Target, an SRPBCC domain-containing protein: MTTTTSNSNAEQTRELVITRTFDAPRNLVYKAWTDPAQLAKWFGPNQFTIPVCELDVRPGGAILIHIMGPEGDVYPMKGEFQEVEPPERLVFTSAAYASVDGPLLLEDRTTVTLAEDNGKTTLTMHAVVTKATPGAEGALAGMEQGWNETLDKLADHLAKI

Starting design, a 75-residue helical minibinder: MVKIEEIKKMSREEKKETLRKMHAMNRLLAMFGAPDFFEQLKEEVKESGNEESIKVFESLEEIYKEVIEEAEKNQ

Computed backbone of the complex, before any changes:
Amino acid sequence: MTTTTSNSNAEQTRELVITRTFDAPRNLVYKAWTDPAQLAKWFGPNQFTIPVCELDVRPGGAILIHIMGPEGDVYPMKGEFQEVEPPERLVFTSAAYASVDGPLLLEDRTTVTLAEDNGKTTLTMHAVVTKATPGAEGALAGMEQGWNETLDKLADHLAKI
Amino acid sequence: MVKIEEIKKMSREEKKETLRKMHAMNRLLAMFGAPDFFEQLKEEVKESGNEESIKVFESLEEIYKEVIEEAEKNQ
């Protein structure tokens, strides 16, 4: 059984906390986040796929993910792991750009923690936007929607392995 | 980012295709906290005070509602 809790505040710094319980042991959830072949199967909102997924899972290690939308456009996401504490904690940054050679649109920092109880794993995800173009005060709802869709896909993935 | 002046030159089908791509991009980048580009265009047109641009944007809003509805039906 998967349970979901989220916390949002549209008038403040853009950040989001989601808590989810997955019916899977912690080591499997951790592997789903850190194995590029697995991450590529579930990451991203509905109708997005991952044609490129490269992860160097260590502090300072690079993240390169190409996310492809339903119209066929590809959006590179580049990042870096800051903390890697198997099997319970990951901290990473990511940056989105307007195009391959375009300007930085935003940076964020995401913390994922995993706690196991009775063979189930409670995931807490805390995402904080650390640099952003001003003016998008309503984006928090879309942030929550996207992450909820993504974590639903993780639940589906875990049920199949 | 597409500008209202470029949009004025588009057929309805070109506007709709542009908005499908913008909607997909908005959904993905919203996950990471990025601003909504359609709302940015709205604010630029509003601040311009240009009556032609405002009328064009109003018609664009109708097309965008169609795009969003279509995307939701496809999940």

The site centred on a hydrophobic patch lined by target F43, P45, F48, I67, Y75, M77, L105, L106 and W147, with the acidic E71, D73 and E149 nearby. The binder engaged it mainly through helix 2, which supplied hydrophobic M25, L28, L29, M31 and F32 and basic R20, K21 and R27. The loop after that helix lay near target T133 and A136. All structures and changes in binding described here were computed, and none was measured. Each round modified the incumbent, meaning the best design up to that point.

Round 1 tried R20K in helix 2. In summary, it was a neutral change in predicted binding. Lysine rested against target E71 as arginine had, keeping a positive charge beside the acid, while binder E17 came close to the like-charged E71. Either base appeared adequate, and the starting design remained the incumbent.

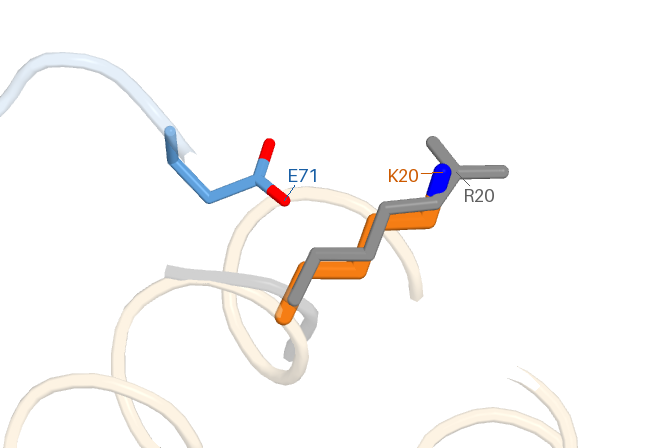
R20K beside target E71, with the old side chain in gray, the new one in orange and target residues in blue. In every panel, a dashed line is a polar contact in that particular model; some don't hold up in repeat predictions, and the text doesn't count them.

Round 2 tried M31Y in helix 2. Set against the incumbent, this variant was predicted to bind far more weakly. Methionine had nestled among target F43, P45, G146, W147 and T150, with its backbone hydrogen-bonded to W147. The tyrosine variant could not be placed reliably on the target and was dropped. A rigid ring may have suited that pocket less well than a flexible chain.

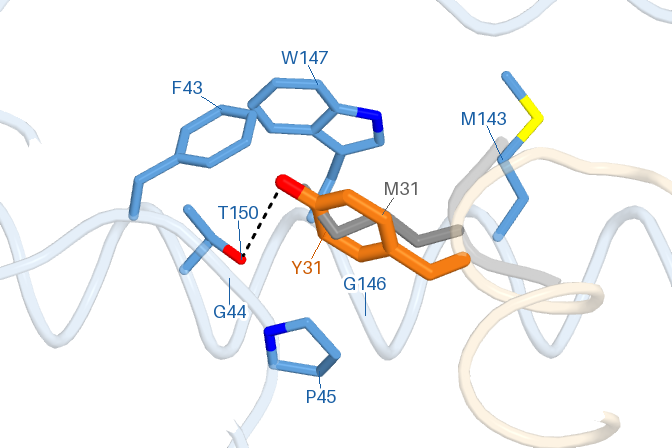
M31Y among target F43, P45, G146, W147 and T150.

Round 3 looked at D36E, in the loop after helix 2, and the computed verdict was unfavorable. Aspartate had only grazed target A136, yet lengthening it by one methylene left the binding mode uncertain. So slight a contact did not explain the loss. D36 stayed.

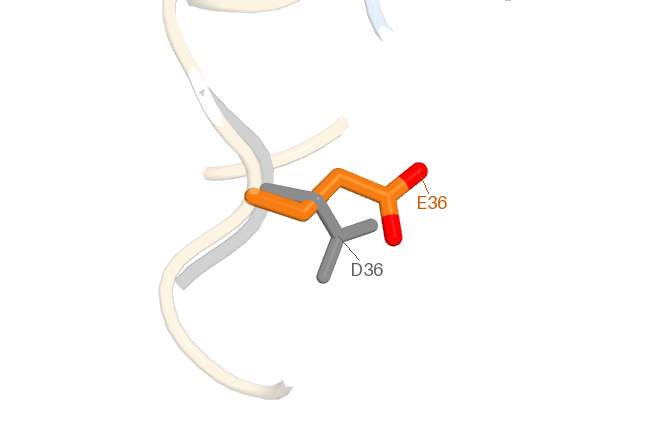
D36E, with no target residue near enough to be drawn.

Round 4 tried M31W, which amounted to a predicted setback. Tryptophan kept contact with target F43, P45, G146 and W147 and reached G44 and I67, but gave up T150 and the backbone hydrogen bond to W147. Binder R27 gained target Q47 and F48, and binder F32 traded target F43 for A96. Binder L28 lost target P45, and binder N74 lost its hydrogen bond to target Q47. The indole seemed to fit only by rearranging its surroundings, so M31 stayed. Since the smaller tyrosine had fared worse, size alone could not account for both results.

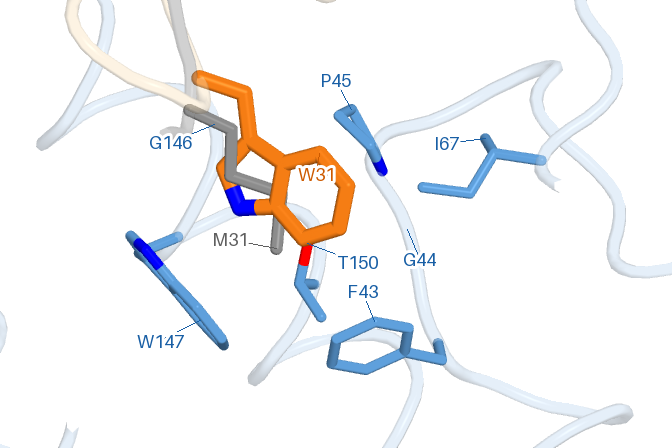
M31W among target F43, G44, P45, I67, G146, W147 and T150.

Round 5 tried M25I in helix 2, and the variant was modelled as a weaker binder than the incumbent. Methionine had lain against target Y75, whereas isoleucine yielded no dependable complex. A shorter, beta-branched side chain may have reached the ring less easily or suited the helix less well. M25 was retained.

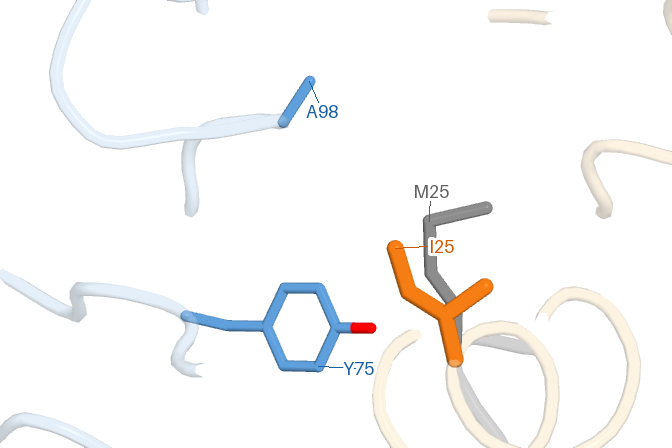
M25I near target Y75 and A98.

Round 6 examined the loop substitution A34E, and the predicted verdict was strongly unfavorable. Alanine had sat against target L106, and with glutamate the binder had no trustworthy placement. A long, charged side chain was plausibly costly beside that hydrophobic residue. The incumbent stood.

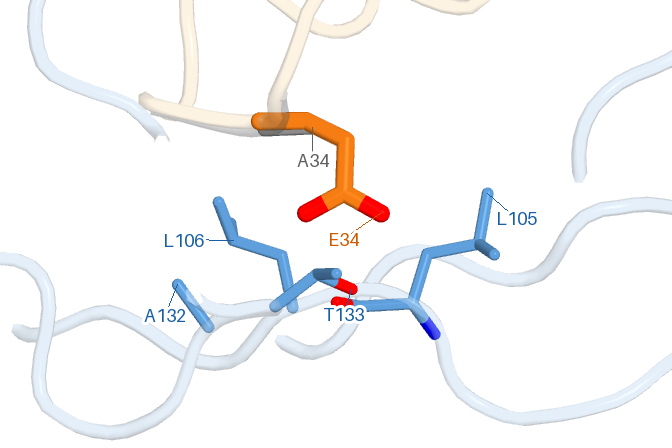
A34E near target L105, L106, A132 and T133.

Round 7 combined R27L and L28I in helix 2 with Q75N at the C-terminus. In sum, they were a large predicted setback. Binder R27 had formed a salt bridge with target E149 and a hydrogen bond to the N46 backbone, neither of which a leucine side chain could supply. Binder L28 had fitted against target P45, F48, I67 and Y75, while binder Q75 only brushed target Q47. The variant lacked a reliable binding mode and was discarded. Losing the arginine was a plausible cause, but no substitution was isolated.

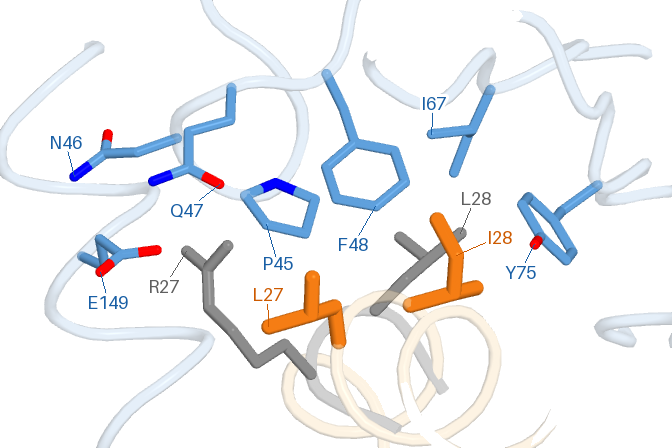
R27L and L28I with target P45, N46, F48, I67, Y75 and E149.

Round 8 tried P35G in the loop after helix 2. Compared with the incumbent, the variant was predicted to bind more strongly. Proline had leaned on target T133, whereas glycine made backbone-to-backbone hydrogen bonds with target A136 and E137. Binder G33 also gained one with target G138. Removing the proline ring freed an amide NH and widened the available backbone angles, which probably let the two loops pair. P35G was carried forward.

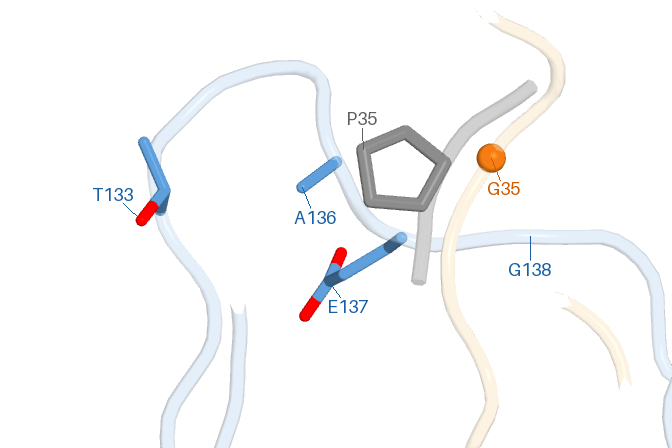
P35G beside target T133, A136, E137 and G138.

Round 9 looked at K21Y in helix 2, and the computed verdict was heavily unfavorable. In the incumbent, lysine lay against target E71 and D73 and formed a salt bridge with D73. No credible complex emerged with tyrosine, suggesting that this acidic edge needed a positive partner. The substitution was rejected.

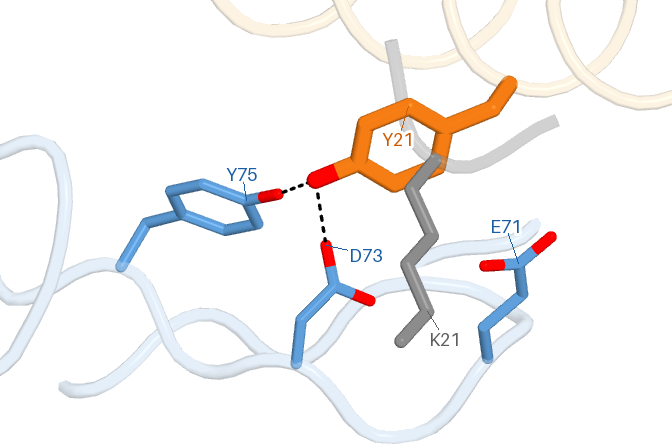
K21Y near target E71, D73 and Y75.

Round 10 tried A34G, a neutral change in predicted binding. Alanine had skimmed target L106, A136, E137 and G138, and glycine skimmed all but E137. Binder F32 lost its contact with target L106. The methyl group apparently contributed little, and the incumbent was unchanged.

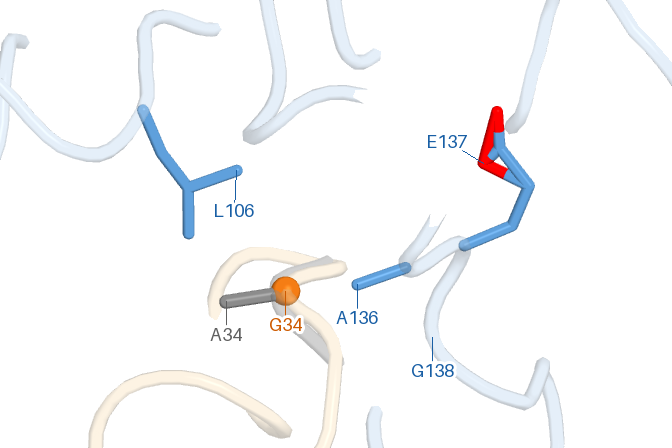
A34G beside target L106, A136, E137 and G138.

Round 11 combined R27S and M31L with Q40L in helix 3. Against the incumbent, this variant was expected to be a far weaker binder. Its position on the target was unresolved. Serine lacked the charge and reach that had tied binder R27 to target E149 and N46, and leucine put a branched chain where methionine had fitted beside target W147. Binder Q40 had only grazed target G135, so the helix 2 substitutions were the likelier causes, though their effects could not be separated. None was kept.

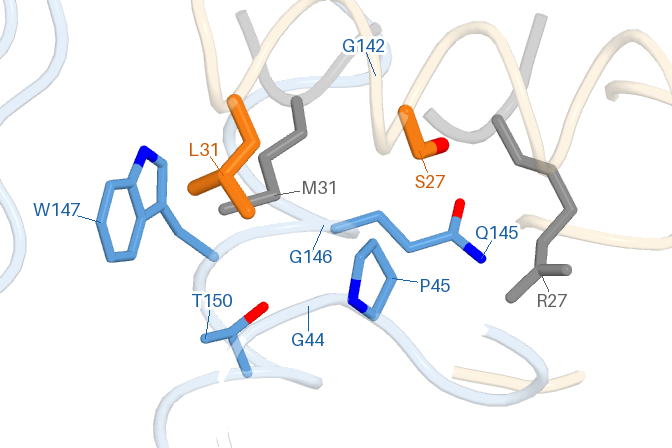
R27S and M31L with target G44, P45, G142, Q145, G146, W147 and T150.

Round 12 examined L29F, A34E and Q40E together, and the predicted verdict was unfavorable. In helix 2, phenylalanine kept leucine's contact with target L105 and added Y75, A96 and Y97. Binder E34 lay against target L106 and hydrogen-bonded to T133, while residue 40 shifted its marginal contact from target G135 to P134. However, binder G33 and G35 lost their backbone hydrogen bonds to target A136, E137 and G138. That loss may have outweighed the added packing. Round 6 cast suspicion on A34E, but this combination could not establish blame, and the incumbent stood.

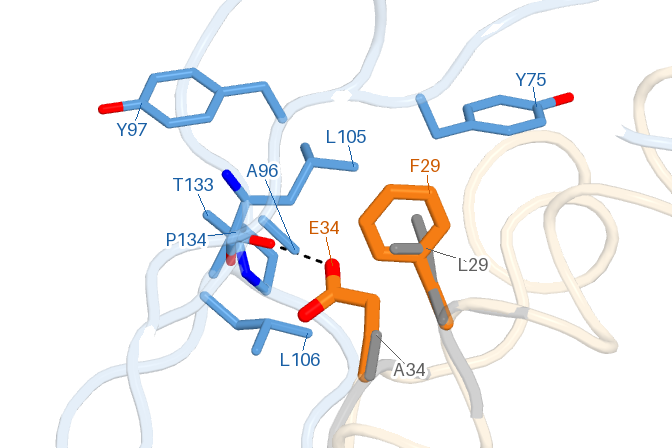
L29F and A34E with target Y75, A96, Y97, L105, L106 and T133.

Round 13 combined K21R and N26S in helix 2 with A34G. Overall, they were a predicted improvement. Arginine preserved lysine's contacts with target E71 and D73, including the salt bridge. Residue 26 had no lasting target contact before or after, and residue 34 still touched only lightly. Binder M25 gained target A98, binder F32 exchanged target L106 for D108, and binder G35 lost its hydrogen bond to target E137. These shifts offered no clear explanation. A34G had been neutral alone, and the other two were never separated, so the credit belonged to the set. All three were carried forward.

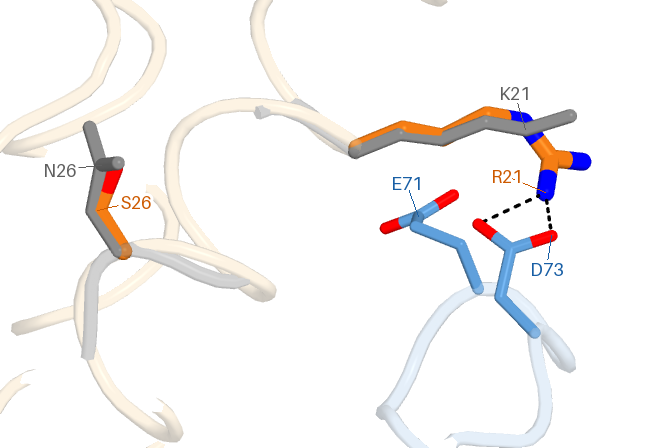
K21R and N26S, shown with target E71 and D73.

Round 14 tried E6D in helix 1, and the variant was modelled as binding about as well as the incumbent. Neither acid made a persistent contact with the target, consistent with a conservative substitution outside the interface. E6 stayed.

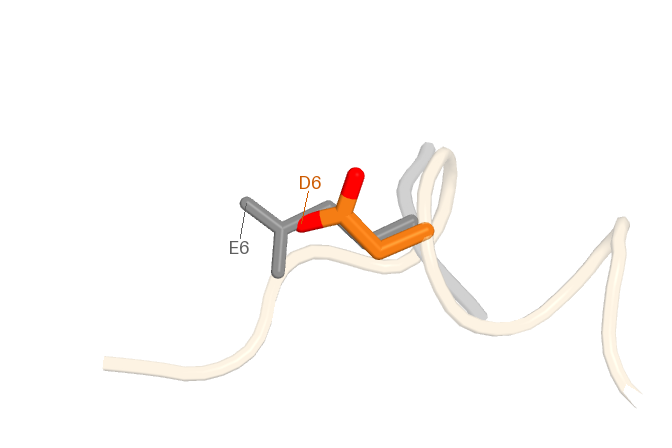
E6D, with no target residue close enough to appear.

Round 15 looked at R20K on the updated incumbent, and the computed verdict was neutral. Both side chains met target E71, and binder F32 regained target L106 without evident benefit. As in round 1, the two bases seemed interchangeable, and R20 was retained.

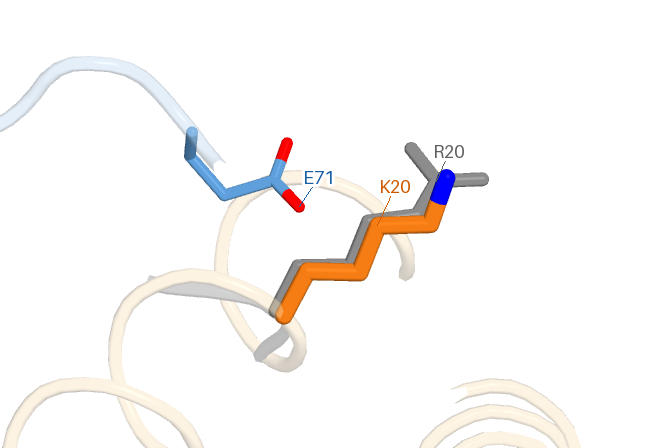
R20K next to target E71.

Round 16 tried L29M, which came out as a predicted improvement. Leucine had contacted target L105 and L106, and methionine kept both while extending to Y75 and A96. Binder F32 recovered target L106 and lost F43. The longer, unbranched chain probably filled this hydrophobic stretch more completely. Phenylalanine had reached similar residues in round 12, but its accompanying substitutions prevented a direct comparison. L29M joined the incumbent.

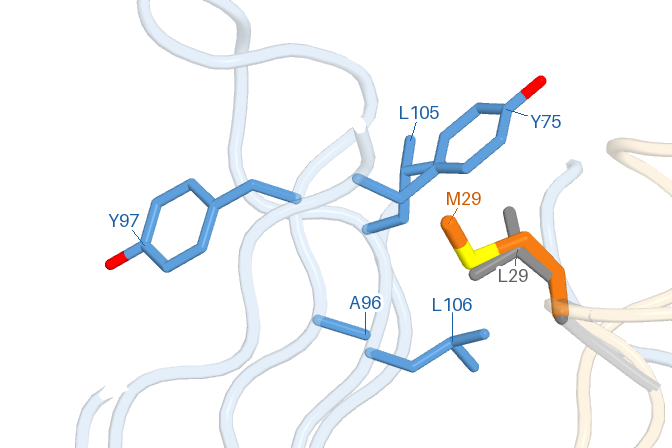
L29M among target Y75, A96, Y97, L105 and L106.

Round 17 tried A30I in helix 2. Relative to the incumbent, the variant was a weaker predicted binder. Isoleucine still touched target G142 but lost alanine's backbone-to-backbone hydrogen bond with M143. Binder F32 regained target F43 while losing A96 and D108. The branched side chain probably held the two backbones apart, and A30 stayed.

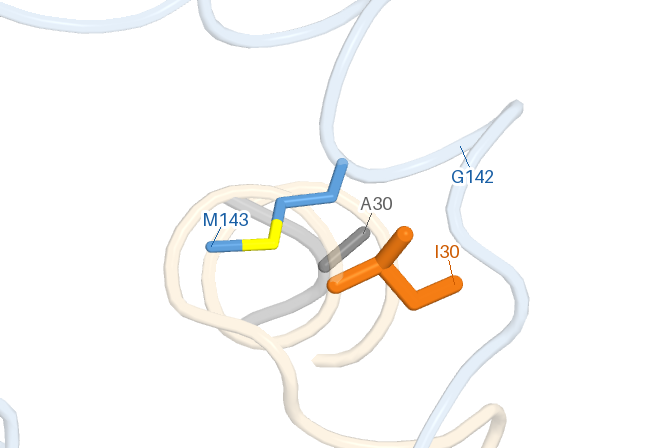
A30I beside target G142 and M143.

The best design overall came from round 16 and carried K21R, N26S, L29M, A34G and P35G. It was predicted to bind far better than the start, with a confidently modelled interface.

Final design: MVKIEEIKKMSREEKKETLRRMHAMSRLMAMFGGGDFFEQLKEEVKESGNEESIKVFESLEEIYKEVIEEAEKNQ

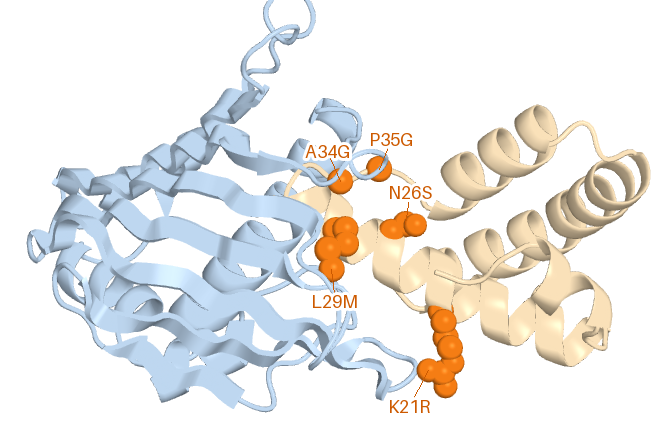
The final complex, with the target in pale blue, the binder in pale orange and side chains that differ from the start as orange spheres.

The predictions favored a binder whose helix 2 filled the hydrophobic site with M25, L28, M29, M31 and F32. Flexible methionine did best among the residues tried at 25, against target Y75 and A98, at 29, against target Y75, A96, L105 and L106, and at 31, in the pocket by target W147. Binder L28 and F32 made broad contacts, but the first was never changed alone and the second never changed at all. Around this core, the predictions favored positive charge: either base at 20 beside target E71, a base at 21 for target D73 and, on the evidence of combined substitutions only, arginine at 27 for target E149 and N46.

They also favored small residues where the backbones met: alanine at 30 by target G142 and M143, alanine or glycine at 34, and glycine at 35, which together with binder G33 paired with target A136 and G138. The choices they disfavored were aromatic residues at 31, isoleucine at 25 or 30, tyrosine at 21, glutamate at 34 or 36, and proline at 35. Added side-chain contact did not improve predicted binding in the variants that gained it while giving up the backbone bond to target W147 or the whole pairing between the loops.